# Shaping a nanobody against a RidA family protein

The target belongs to the RidA family of proteins. The site of interest joins loops near its N-terminus with neighbouring strands, a helical face and a loop near its C-terminus.

Target sequence: MMERYDVGPRMSEMTVHNKVAYLSGQIPEDTSQDITGQTRQVLAEIDKLLALVASDRQHVLRAEVFLADIADFDGMNKAWDEWVVEGATPARATFEAKLAHAEWKVEIVITAAVP

Starting nanobody: QVQLQESGGGLVQAGGSLRLSCAASGSSSRIYRMTWYRQAPGKQREWVATMERYRFADYASSVEGRFTLSRDNAKNTVYLQMNSLKPEDTAVYYCNLRSFGEEYWGQGTQVTVSS

Here is the predicted structure of the unmutated complex.
Amino acid sequence: MMERYDVGPRMSEMTVHNKVAYLSGQIPEDTSQDITGQTRQVLAEIDKLLALVASDRQHVLRAEVFLADIADFDGMNKAWDEWVVEGATPARATFEAKLAHAEWKVEIVITAAVP
Amino acid sequence: QVQLQESGGGLVQAGGSLRLSCAASGSSSRIYRMTWYRQAPGKQREWVATMERYRFADYASSVEGRFTLSRDNAKNTVYLQMNSLKPEDTAVYYCNLRSFGEEYWGQGTQVTVSS
Repeated sequence: MMERYDVGPRMSEMTVHNKVAYLSGQIPEDTSQDITGQTRQVLAEIDKLLALVASDRQHVLRAEVFLADIADFDGMNKAWDEWVVEGATPARATFEAKLAHAEWKVEIVITAAVP
Repeated sequence: QVQLQESGGGLVQAGGSLRLSCAASGSSSRIYRMTWYRQAPGKQREWVATMERYRFADYASSVEGRFTLSRDNAKNTVYLQMNSLKPEDTAVYYCNLRSFGEEYWGQGTQVTVSS
């Protein structure tokens, strides 16, 4: 049984299959903030999407972090380290990439277990 | 709860322009996806344009190049600038908002394009 959340004409914000949630790339709403502020916004939105399916940051399996500029690695980690749960950190990879919109400093793709 | 108010419709001659507004109020600080649909009498509702929460706009082929989405985050408002209007654009235009598993519709605004 496949479930879809926040379905649009070309994409959904989240899909669920076999107790695994797949989130679309999450990006900052207020792009005037620095990398740490943008990352906090993204992580907060991830929390809200996971809550729709009774999941949370402790159930994140895979995180792919895309930075517009790899020099922002430490600033991103400042927000990330506040957010993760000791002993329940996800499998994470971090990349530099030209993002779809110039104001985005970060985009995060999450795969999570649904308990 | 979120309430949507469309405005900016009216009567215009072919080749003219209108700007539609969709203003969100209430708990609307988290507008993720705003979509314009339109429905002409006796026809199925059709997708016109989508503003993803992050300024990435997609357009139906019938309006691409003539219609432009923009947003004002301070006012929680999305605009549809409609240029080079044709009689075929005559319809009631509806805005739809999706946010965190919620869906809201405006009541619609009439656009009439005369030859």

Residues are numbered sequentially along each chain, without an antibody numbering scheme. Every structure and every shift in binding here comes from computation, with no experimental check. Mutations are always in the nanobody, and each design is built on and compared with the template, the best design so far.

## Design 1: R53K

Q: The starting nanobody has no reliable pose, so R53 in CDR2 has no defined partners. What does R53K do?

A: The modelled interaction gets stronger, and this becomes the template. K53 forms a salt bridge with target E13 and hydrogen-bonds to Q26. Both side chains are positive, so lysine's slimmer tip may simply fit better.

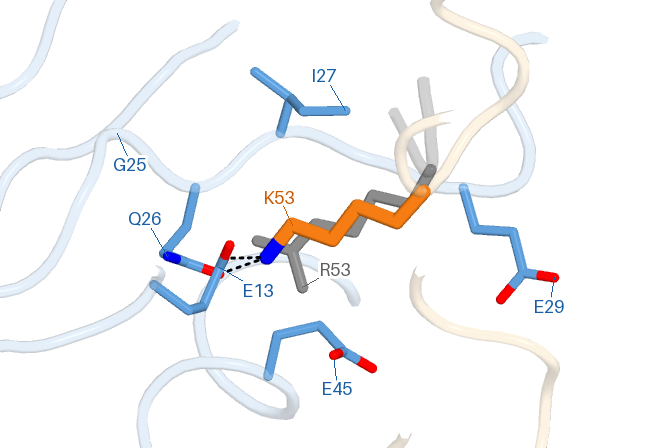
R53K near target E13 and Q26, with the old side chain gray, the new one orange and target residues blue. Throughout, dashed lines are the polar contacts of just the one model drawn; the description keeps to bonds found in a majority of the models.

## Design 2: R33I+Y54H+R98K+F100Y

Q: R33 in CDR1 touches target D6 and G8 and pairs with E13, while Y54 rests on I27 and E29. In CDR3, R98 contacts target D6 and V7, and F100 meets K48. What follows from R33I+Y54H+R98K+F100Y?

A: The modelled interaction is about the same, so the template stays. I33 packs on target D6, H54 grazes I27, K98 keeps the V7 backbone bond, and Y100 hydrogen-bonds to E45 and D6. Gains may offset the lost salt bridge.

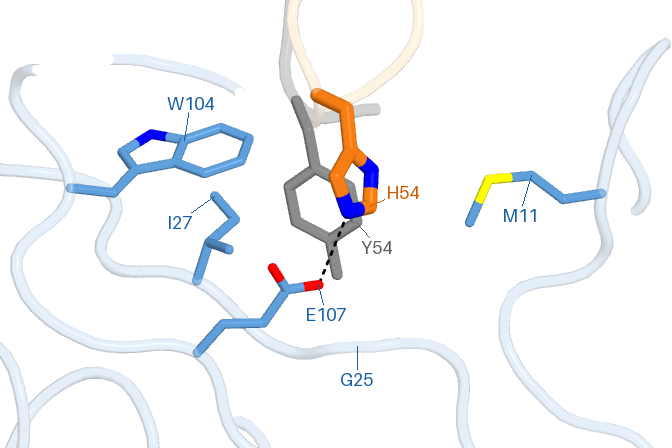
Y54H near target I27 and W104, with the old binder laid onto the new pose.

## Design 3: E52D

Q: E52 in CDR2 sits close to target E13, another negative charge. What if E52D shortens it?

A: The modelled interaction strengthens, giving a new template. D52 only brushes target R10, and the pose shifts. R33 loses its salt bridge to target E13, while K53 packs against E13 and bonds to S24. Withdrawing the carboxylate probably eases repulsion.

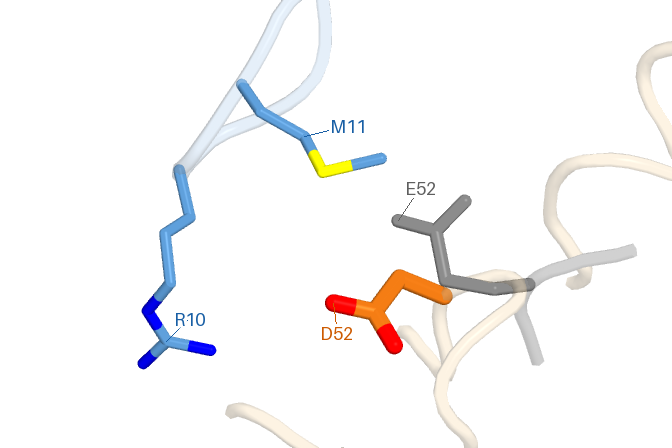
E52D beside target R10 and M11.

## Design 4: K53Q+Y54L

Q: K53 pairs with target E13 and bonds to S24 and G25. Y54 now packs on target M11, A100 and W104 and bonds to H101 and E107. How does K53Q+Y54L fare?

A: The modelled interaction gets much weaker, with no dependable pose. Removing a charge and a hydroxyl together plausibly unseats CDR2, though their shares are unknown.

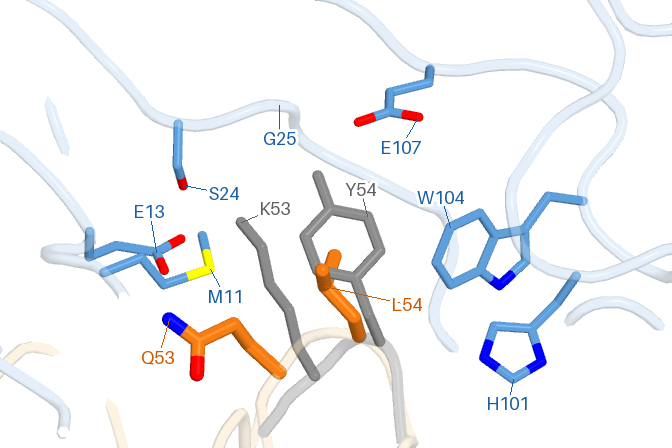
K53Q+Y54L with target M11, E13, W104 and E107.

## Design 5: Y32H

Q: Y32 in CDR1 lies against target E13 and L49. Does Y32H matter?

A: The modelled interaction barely changes, and the template stands. H32 still packs on target E13 and trades L49 for a hydrogen bond to D6, apparently an even exchange.

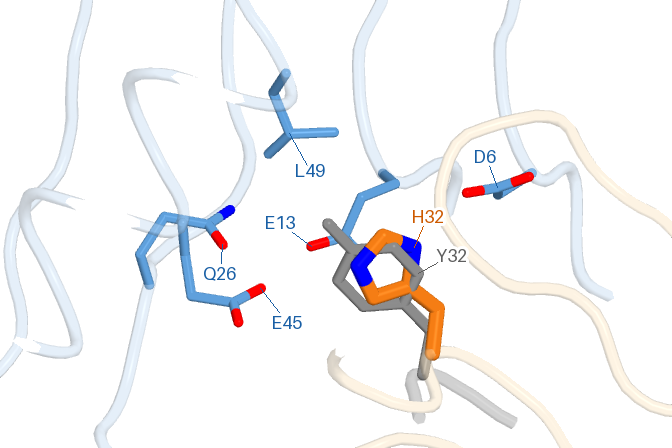
Y32H among target D6, E13 and L49.

## Design 6: Y54H

Q: Y54 lies among target M11, A100 and W104, reaching E107. What does Y54H do alone?

A: It weakens the modelled interaction, and the pose becomes uncertain. Histidine may be too short to span this pocket, which tyrosine did not occupy in the template for design 2.

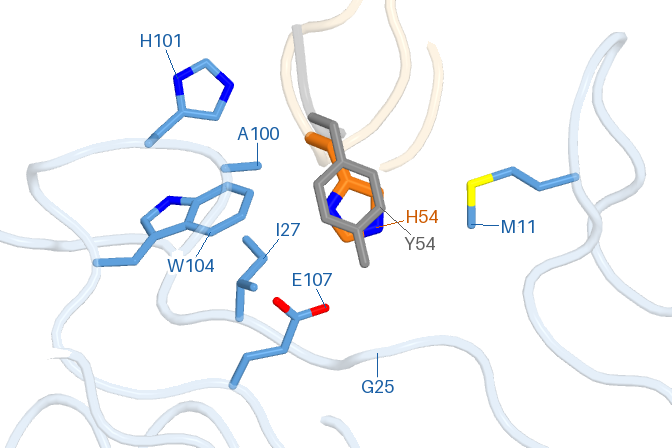
Y54H with target M11, W104 and E107.

## Design 7: R30E+D52Y+F100L

Q: R30 in CDR1 pairs with target E29 and touches I27 and E45. D52 skims target R10, and F100 packs on E45 and K48. What comes of R30E+D52Y+F100L?

A: A much weaker modelled interaction results, without a settled pose. E30 would face acidic neighbours and Y52 could crowd CDR2, but neither is tested alone.

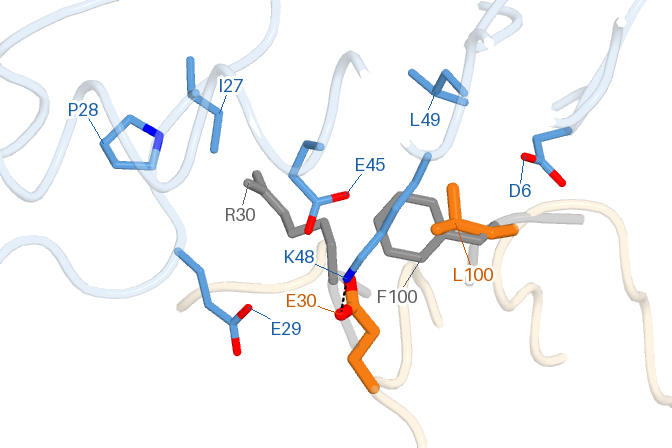
R30E and F100L near target E29, E45 and K48.

## Design 8: Y32K+D52W

Q: Y32 touches target E13 and L49, while D52 hardly reaches R10. What about Y32K+D52W?

A: The modelled interaction weakens sharply, and no reliable pose emerges. A lightly contacting position need not have room for tryptophan, although K32 could also be responsible.

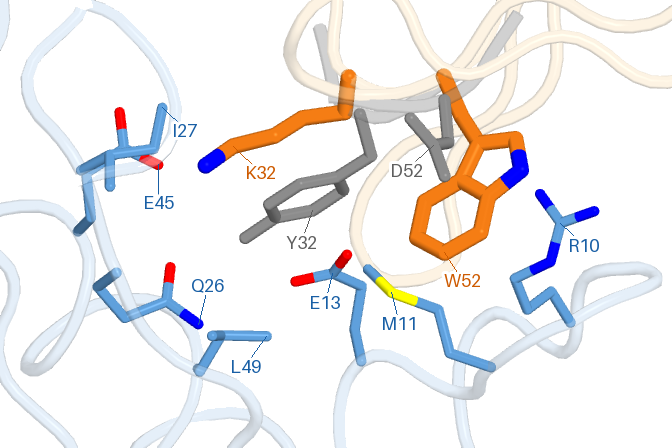
Y32K+D52W near target R10, E13 and L49, with the variant laid onto the earlier design's pose.

## Design 9: R55G+R98K+F100L

Q: R55 in CDR2 rests on target H101 and pairs with E103. R98 pairs with target D6, and F100 covers E45 and K48. Where does R55G+R98K+F100L lead?

A: To a weaker modelled interaction. G55 makes no lasting contact, K98 scarcely reaches target D6, and L100 packs on K48 and L49. Framework R71 also loses its salt bridge to target E29. The losses probably add up.

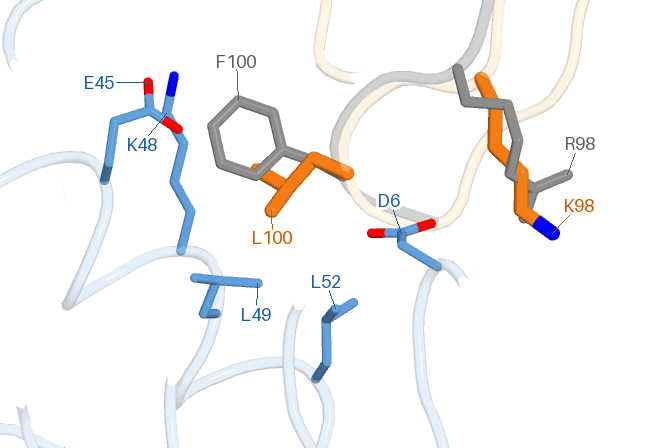
R98K and F100L near target D6, K48 and L49.

## Design 10: R55D+D58K+F100E

Q: R55 pairs with target E103, D58 in CDR2 pairs with R10, and F100 lies on E45 and K48. What happens with R55D+D58K+F100E?

A: The modelled interaction gets weaker. D55 bonds to target H101 and K58 grazes P9, but both former salt bridges vanish. E100 pairs with target K48 yet sits near E45, so repulsion may cancel that gain.

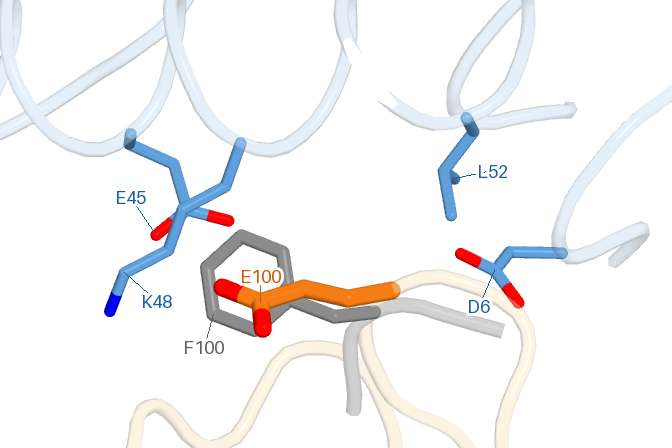
F100E beside target E45 and K48.

## Design 11: S28G+R33I+R55Y+R98K

Q: S28 in CDR1 has no steady partner, and R33 contacts target D6, V7 and G8. R55 and R98 pair with target E103 and D6, respectively. What is the effect of S28G+R33I+R55Y+R98K?

A: The modelled interaction gets stronger, and all four mutations enter the template. G28 brushes target K48, I33 packs on G8, Y55 rests on H101 and bonds to E103, and K98 contacts D6 and the V7 backbone. Fit may outweigh the lost salt bridges, but no single mutation earns the credit.

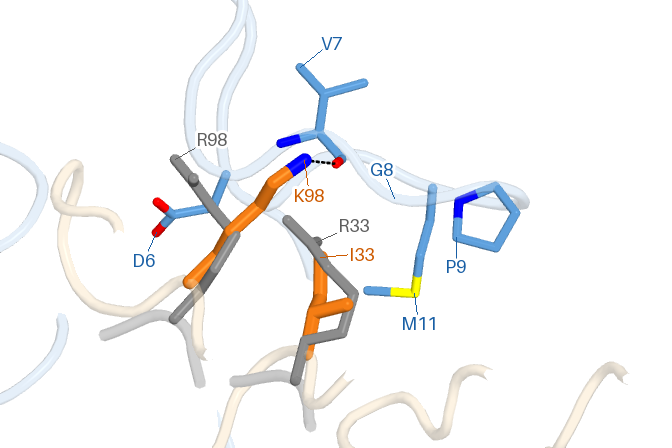
R33I and R98K along target D6, V7 and G8.

## Design 12: Y54H

Q: Y54 still contacts target M11, A100, H101, W104 and E107. How does Y54H behave in this template?

A: The modelled interaction becomes far weaker. H54 keeps target M11 and bonds to E13 but loses the rest, while K53 lets go of M11 and S24. Again, histidine seems to lack the reach.

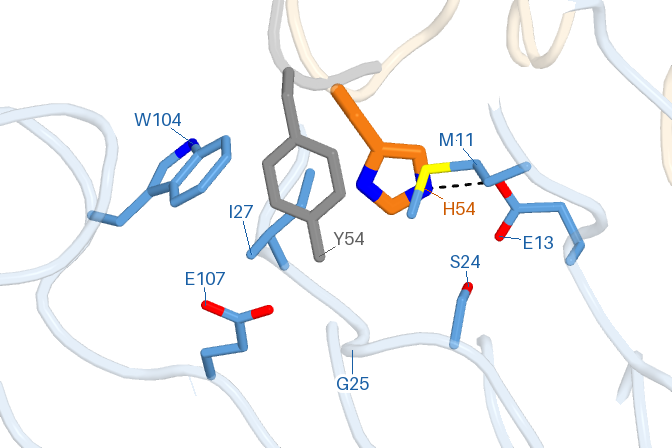
Y54H with target M11, E13, W104 and E107.

## Design 13: Y32L+Y54D+D58Y+F100L

Q: Y32 touches target E13 and Q26, Y54 reaches E107, D58 pairs with R10, and F100 covers E45, K48 and L49. What does Y32L+Y54D+D58Y+F100L bring?

A: It greatly weakens the modelled interaction. L32 makes only glancing contacts, D54 retains just target W104, Y58 packs on P9 and R10, and L100 loses E45. A short acid at 54 probably suits this acidic neighbourhood poorly, though the other mutations also shed contacts.

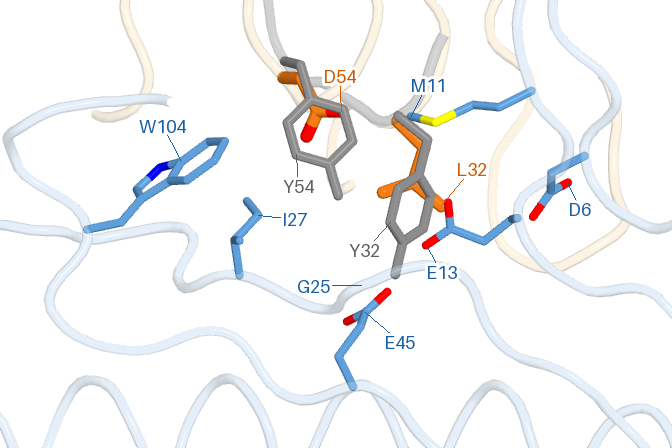
Y32L and Y54D near target E13, M11 and W104.

## Design 14: G28E+Y32H+I33K+K53F

Q: G28 skims target K48, Y32 touches E13 and Q26, I33 rests on G8, and K53 engages E13, S24 and G25. How does G28E+Y32H+I33K+K53F turn out?

A: The modelled interaction is much weaker and has no trustworthy pose. Y32H was tolerated alone, which casts suspicion on the others, especially F53, whose ring cannot replace lysine's polar bonds.

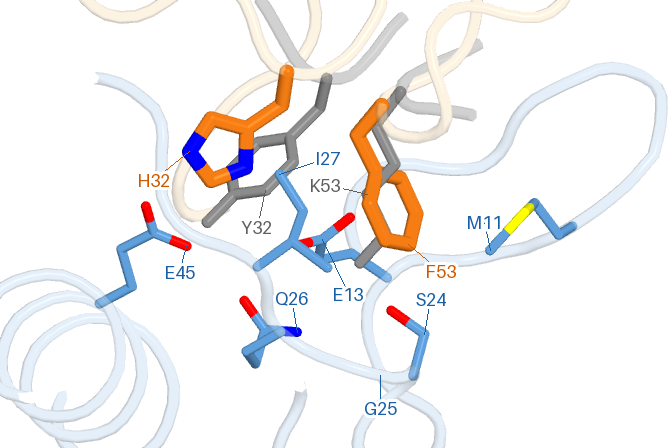
Y32H and K53F near target E13, S24 and Q26.

## Design 15: Y32H+Y54K

Q: Y32 contacts target E13 and Q26, and Y54 stretches past M11 and W104 to E107. What does Y32H+Y54K do?

A: It strengthens the modelled interaction and becomes the template. H32 bonds to target D6 and E45. K54 packs on target M11, I27 and W104, pairs with E107, and bonds to the G25 backbone, which K53 releases. Lysine plausibly offers both reach and complementary charge, though H32 may contribute.

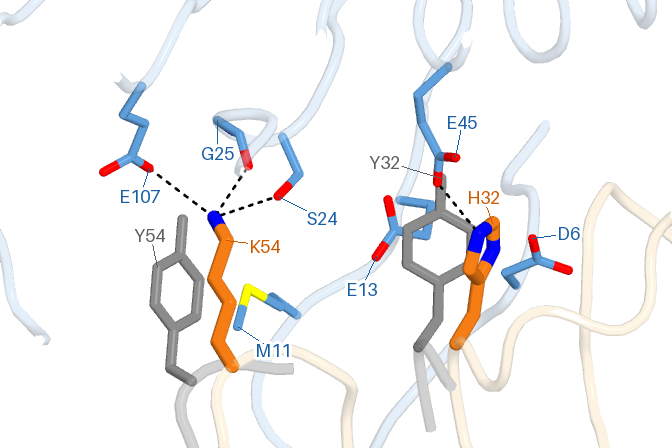
Y32H+Y54K with target D6, E45, M11 and E107.

## Design 16: R30H+D52P+D58Y+G101V

Q: R30 pairs with target E29 and E45, D52 and D58 graze M11 and P9, and the backbone of G101 in CDR3 bonds to D6. What follows from R30H+D52P+D58Y+G101V?

A: The modelled interaction gets far weaker, leaving no credible pose. H30 likely forfeits the salt bridges, and proline and valine may distort their loops, but the causes cannot be separated.

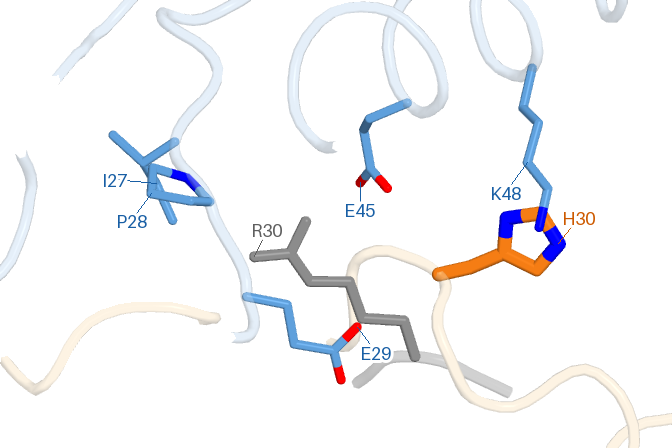
R30H near target E29 and E45, with the variant laid onto the earlier design's pose.

## Design 17: K53S+F56G+F100Y

Q: K53 pairs with target E13 and E45, F56 in CDR2 packs on P9 and R10, and F100 covers E45, K48 and L49. What results from K53S+F56G+F100Y?

A: A stronger modelled interaction makes this the template. S53 hydrogen-bonds to target E13, and K54 switches its salt bridge from E107 to E13. G56 has no steady contact, while Y100 adds a bond to target E45 and packing on L52. Serine may make room for K54, though none of the three is isolated.

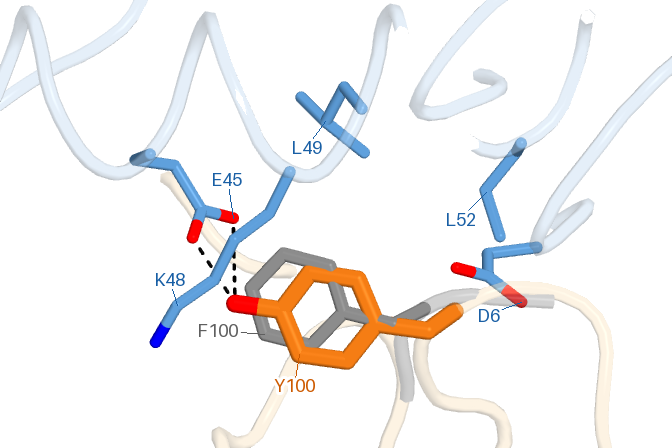
F100Y against target E45, K48, L49 and L52.

## What this target wants

Design 17 is the best overall, with a confident modelled interface and far stronger predicted binding than the start. It carries S28G+Y32H+R33I+E52D+R53S+Y54K+R55Y+F56G+R98K+F100Y.

Final nanobody: QVQLQESGGGLVQAGGSLRLSCAASGSGSRIHIMTWYRQAPGKQREWVATMDSKYGADYASSVEGRFTLSRDNAKNTVYLQMNSLKPEDTAVYYCNLKSYGEEYWGQGTQVTVSS

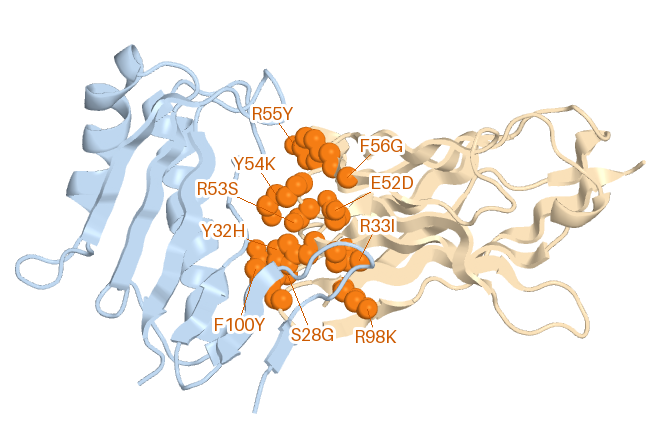
The final complex, with the target pale blue, the binder pale orange and side chains that differ from the start as orange spheres.

In CDR2, the predictions favor a long side chain with a polar tip at 54, tyrosine or lysine, lying against target M11 and reaching an acidic partner. They favor short aspartate at 52 and a hydrogen-bond donor for target E13 at 53, where serine serves once K54 supplies the charge. Y55 covers target H101 and W104, and D58 complements R10.

In CDR1, they favor positive R30 near target E29 and E45, a polar ring at 32, and I33 against the D6 to G8 loop. In CDR3, K98 and the backbone of residues 99 to 101 hold that same loop, while an aromatic ring at 100 covers the target's helix from E45 to L52.

The clearest things to avoid are histidine at 54 in this pose and glutamate at 52 beside target E13. The predictions also disfavor bulky rings or proline at 52, leucine or aspartate at 54, leucine or glutamate at 100, and replacing R30 or D58, though those warnings rest on combined mutations.